Designing a nanobody against an Enterococcus nuclear transport factor 2 family protein

The starting design is a 116-residue nanobody that meets its target mainly through its CDR3 loop, with help from CDR1 and the framework. The target is a nuclear transport factor 2 family protein from an unclassified Enterococcus, possibly just one domain of it. All structures and outcomes here are computed predictions, untested by experiment.

Target: MKKSEETMVLMAYRNHYRWMIEADIEKLEQSLAPTFFLQHMSGLKQEKAVWLAEIASGGMNYLASHEDWVDTKIEGEKAELVGRNKVEAIIHENQGTWRLQLKMSFEKINGQWIILQAIASMY

Starting nanobody: QVQLVESGGGLVQPGGRLRLSCAASGFKLRILEMQWYRQSPGTERELVAAIRMDSGRTDYGDSVKGRFTISRDNAKTTVYLEMNSLKPEDTATYYCSALTPYPYYWGRGTQVTVSS

Numbering runs sequentially along each chain and follows no antibody scheme. The nanobody's Y102 lies among target H40, L44, M60, I91 and H92. Nearby, Y104 meets target M41, Y105 meets N94 and W98, and L29 rests against H92. Every substitution is in the nanobody, and each trial builds on the current lead, the best design so far.

Problem: What does F27M+L29F do in CDR1?

Solution: The variant scores far below the starting design. F27 only grazes target N94 and L29 leans on H92, but the variant cannot be placed reliably, so its contacts are unknown. A ring at 29 may be too bulky, though either substitution could be responsible.

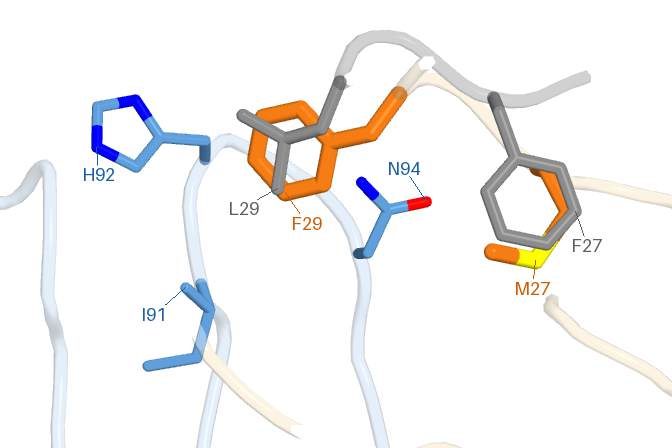
F27M+L29F near target I91, H92 and N94, with old side chains gray, new ones orange and target residues blue. Only one of the repeated predictions is pictured each time, with dashes for its possible hydrogen bonds; the description keeps to bonds found in a majority of the models.

Problem: How does Y105H fare in CDR3?

Solution: Computed binding drops steeply, and the binding mode becomes uncertain. Y105 lies against target N94 and W98 and hydrogen-bonds to the N94 backbone. The shorter histidine probably cannot span the same surface.

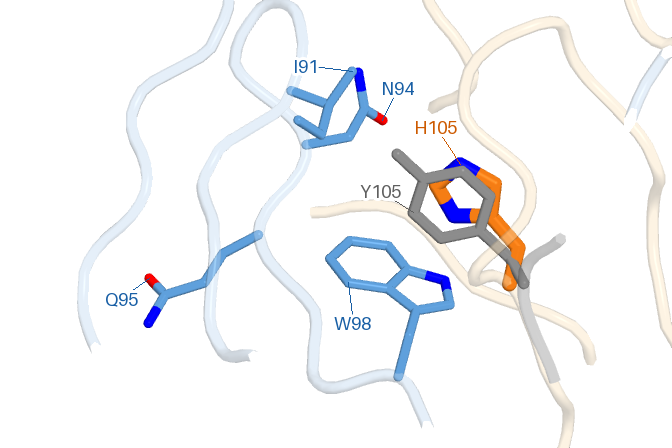
Y105H, overlaid on the earlier pose, near target N94 and W98.

Problem: What about the same exchange elsewhere in CDR3, Y102H?

Solution: Predicted affinity falls sharply, with no dependable pose. Tyrosine fills a largely nonpolar patch around target L44, M60 and I91, which a smaller, more polar ring likely suits poorly.

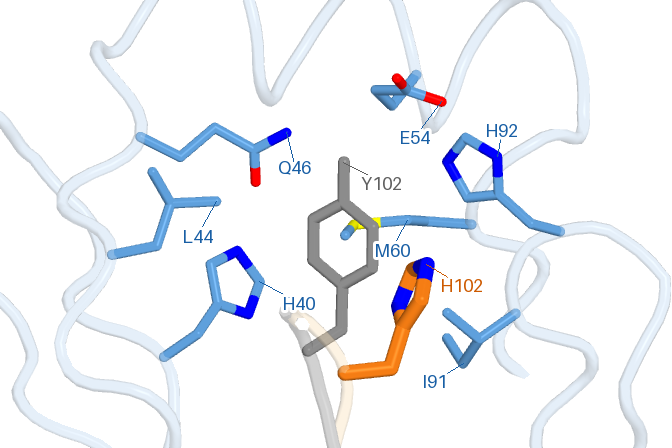
Y102H, overlaid on the earlier pose, among target H40, L44, M60, I91 and H92.

Problem: What follows from R57S+P103G, in CDR2 and CDR3?

Solution: This design scores above the start and becomes the current lead. Position 57 makes no lasting target contact either way. P103 rests on target W98, whereas glycine only brushes W98 and M41. L29 gains contact with target N94 and Y105 with G96, while Y102 loses M60 and its backbone hydrogen bond to M41. Glycine may let the loop settle differently, but neither substitution is tested alone.

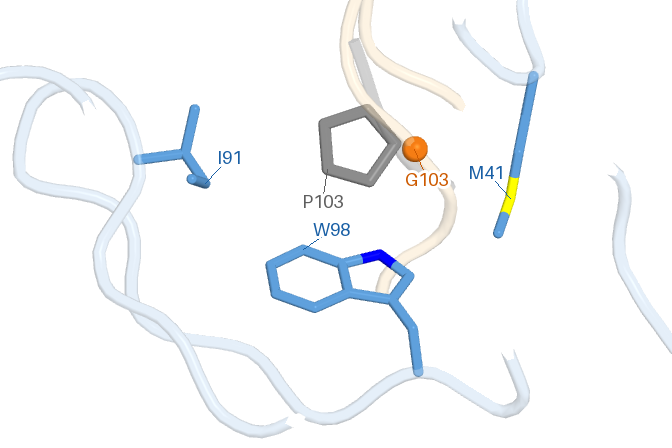
P103G near target M41, I91 and W98.

Problem: How does K28G+Y102F, in CDR1 and CDR3, compare?

Solution: It is predicted to bind more weakly than the current lead. F102 keeps the tyrosine's neighbors and adds target M60. However, G28 lacks the backbone hydrogen bond that K28 makes to target N94, and Y105 leaves G96. The cost could lie in a looser CDR1, the missing hydroxyl at 102, or both.

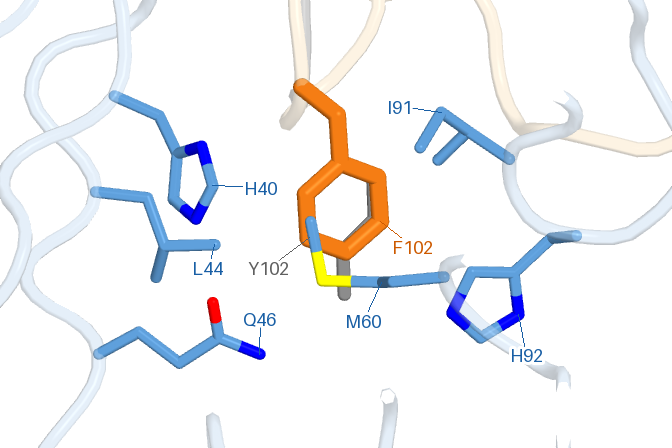
Y102F among target H40, L44, M60, I91 and H92.

Problem: What happens with P101T+Y104E in CDR3?

Solution: Computed binding goes down a long way. T101 keeps proline's backbone hydrogen bond to target S42 and adds contact with L44. E104 keeps the backbone bond to target W98 but abandons M41 and M122, whose nonpolar side chains offer a charge little. Among other shifts, Y105 loses its hydrogen bond to target N94. Both substitutions may contribute.

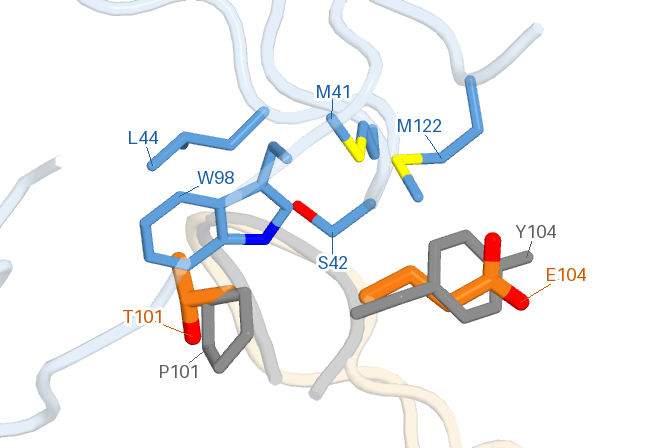
P101T+Y104E near target M41, S42, L44, W98 and M122.

Problem: And T100V+Y104F, in the same loop?

Solution: The pair scores far below the current lead and yields no trustworthy pose. T100 has only a glancing contact with target S42, while Y104 lies against M41 and M122. Each substitution removes a hydroxyl, but the known contacts do not explain so large a loss.

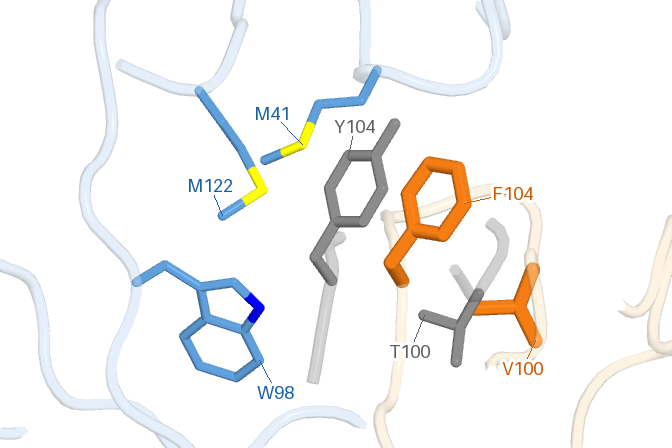
T100V+Y104F, with target M41, W98 and M122.

Problem: What does Y104M do by itself?

Solution: Predicted affinity falls. Methionine preserves the backbone hydrogen bond to target W98 and the contact with M122, but loses M41. A slim, flexible chain seems to cover this surface less well than tyrosine.

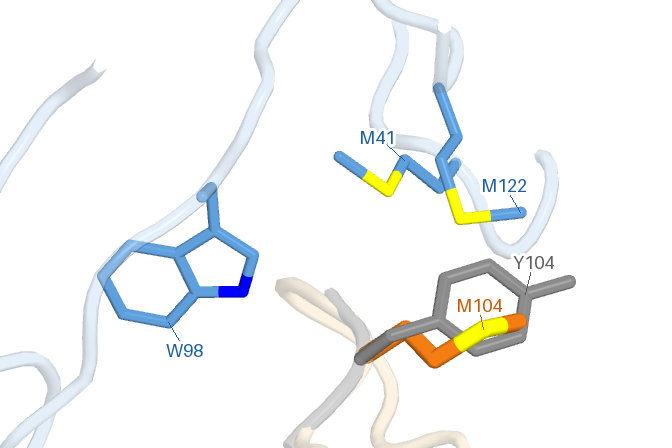
Y104M beside target M41, W98 and M122.

Problem: How does G26S+Y102R, in CDR1 and CDR3, turn out?

Solution: The variant is predicted to bind much more weakly, and its placement is unresolved. G26 sits at the fringe of target N94, and Y102 lies against H40, L44, I91 and H92. A charge in that patch is a plausible cause, though G26S is not ruled out.

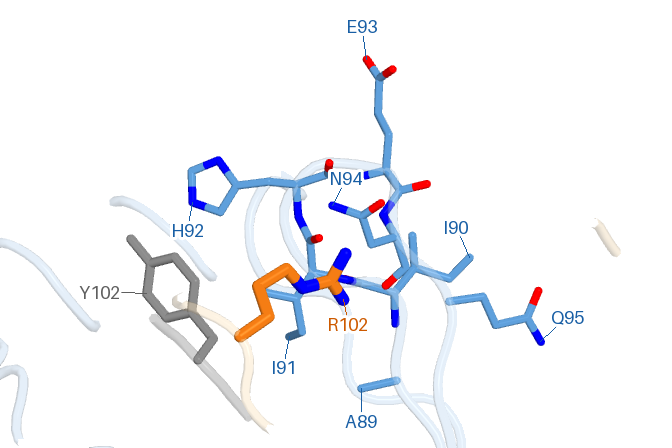
Y102R, overlaid on the earlier pose, with target I91, H92, E93 and N94.

Problem: What is the effect of L29D in CDR1?

Solution: Computed binding goes up, and this becomes the current lead. Leucine touches target I91, H92 and N94, whereas aspartate holds just H92 and hydrogen-bonds to it. Y102 regains target M60, although K28 and Y105 lose their hydrogen bonds to N94. A polar partner for the histidine appears to outweigh these losses.

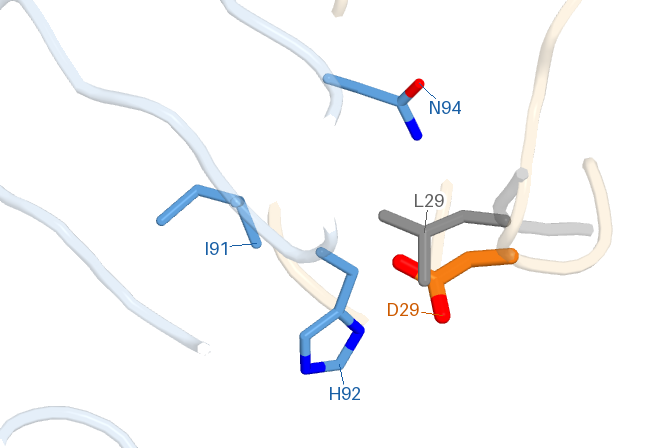
L29D near target I91, H92 and N94.

Problem: What comes of L32N+L99N, in CDR1 and CDR3?

Solution: Predicted affinity falls heavily. Position 32 skims target S42 before and after, but N99 gives up the leucine's contact with it. Y104 gains contact with target W98, while the framework's Y37 and W106 both leave M122. The leucines may support the nonpolar face that meets the target, though their roles cannot be separated.

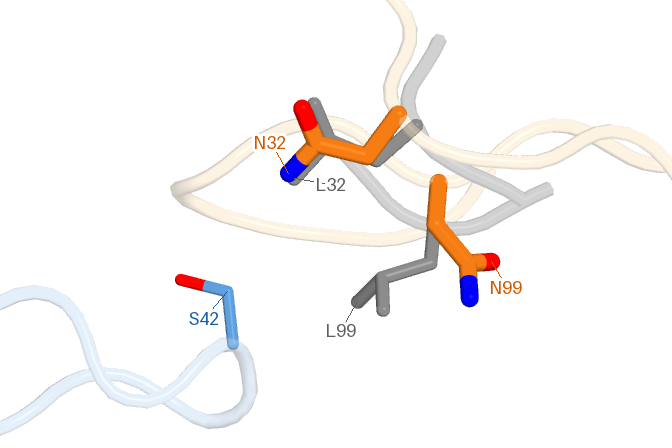
L32N+L99N near target S42.

Problem: Where does Y104R leave the design?

Solution: It scores far below the current lead. Like methionine, arginine keeps the backbone bond to target W98 and the contact with M122 while losing M41. The contacts do not explain the larger drop, which may reflect a charge beside nonpolar residues.

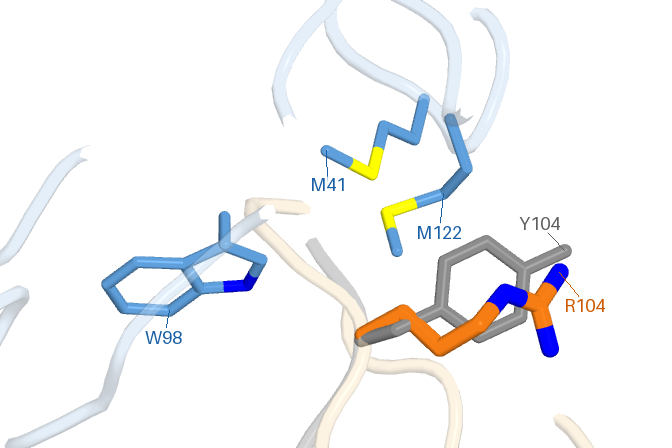
Y104R beside target M41, W98 and M122.

Problem: What does D29G+Y104G do?

Solution: Computed binding goes down sharply. G29 no longer holds target H92, and G104 scarcely reaches M41, W98 or M122. K28 also loses a salt bridge to target E93. New contacts, including a salt bridge from the nanobody's E44 to target R84, apparently cannot replace the two missing side chains.

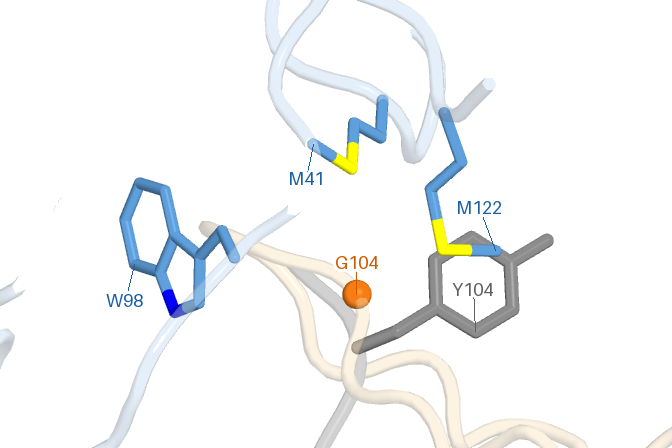
Y104G near target M41, W98 and M122.

Problem: How does Y102Q fare?

Solution: Much weaker binding is predicted, with no reliable pose. Glutamine is polar and has no ring to lay against target H40, L44, M60, I91 and H92. As with histidine, this suggests the patch needs a broad, mostly nonpolar side chain.

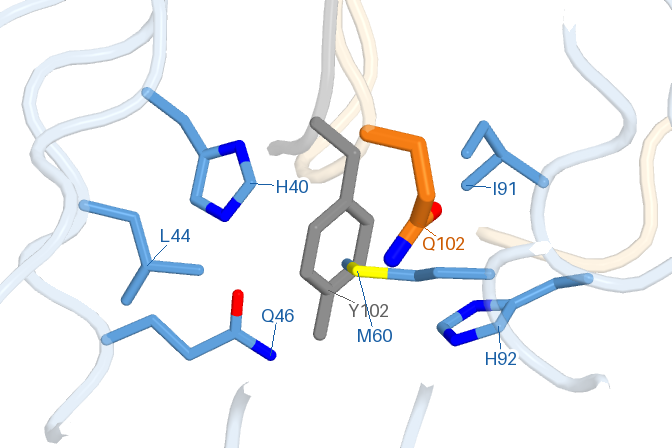
Y102Q, overlaid on the earlier pose, among target H40, L44, M60, I91 and H92.

Problem: What does F27L+R30P do in CDR1?

Solution: Predicted affinity rises, making this the current lead. L27 settles against target N94, which phenylalanine only grazes, and the backbones of G26 and K28 now hydrogen-bond to N94. Position 30 stays off the target, though proline may stiffen the loop. The gain belongs to the pair.

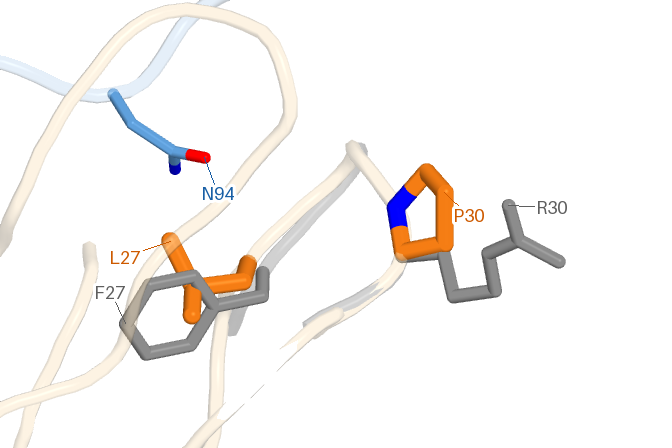
F27L+R30P near target N94.

Problem: What results from L27S+Y104M?

Solution: The variant scores below the current lead. Serine hardly reaches target N94, and the G26 and K28 hydrogen bonds vanish, although the nanobody's Q1 and V2 form new ones to target Q95 and N94, respectively. M104 again misses target M41. Because Y104M alone already lowers computed binding, the share due to L27S is unclear.

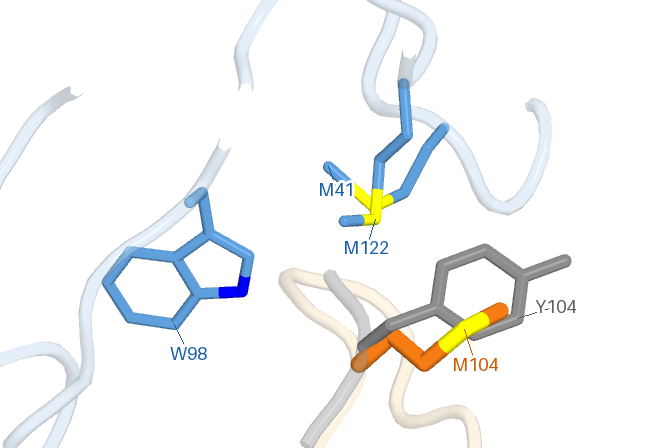
Y104M with target M41, W98 and M122.

The best design overall carries F27L+L29D+R30P+R57S+P103G. It scores far above the start, and its interface is predicted with confidence.

Final nanobody: QVQLVESGGGLVQPGGRLRLSCAASGLKDPILEMQWYRQSPGTERELVAAIRMDSGSTDYGDSVKGRFTISRDNAKTTVYLEMNSLKPEDTATYYCSALTPYGYYWGRGTQVTVSS

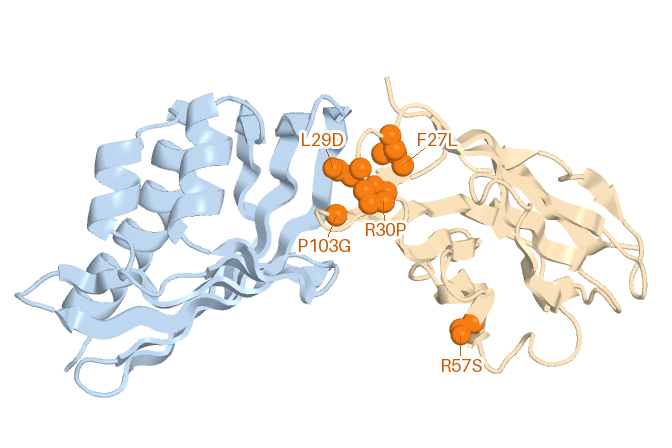
The final complex, with the target pale blue, the nanobody pale orange and side chains that differ from the start as orange spheres.

The predictions favor a binder built around CDR3 tyrosines: Y102 against target H40, L44, M60, I91 and H92, Y104 against M41 and M122, and Y105 against N94 and W98. Beside them, L99 meets target S42 and W106 meets M122. In CDR1, they favor aspartate at 29 to hydrogen-bond with target H92, lysine at 28 opposite E93, and leucine at 27 with proline at 30, in a loop whose backbone bonds to N94. They argue against smaller polar or charged replacements for the tyrosines, against methionine or arginine at 104, and against making L32 and L99 polar together.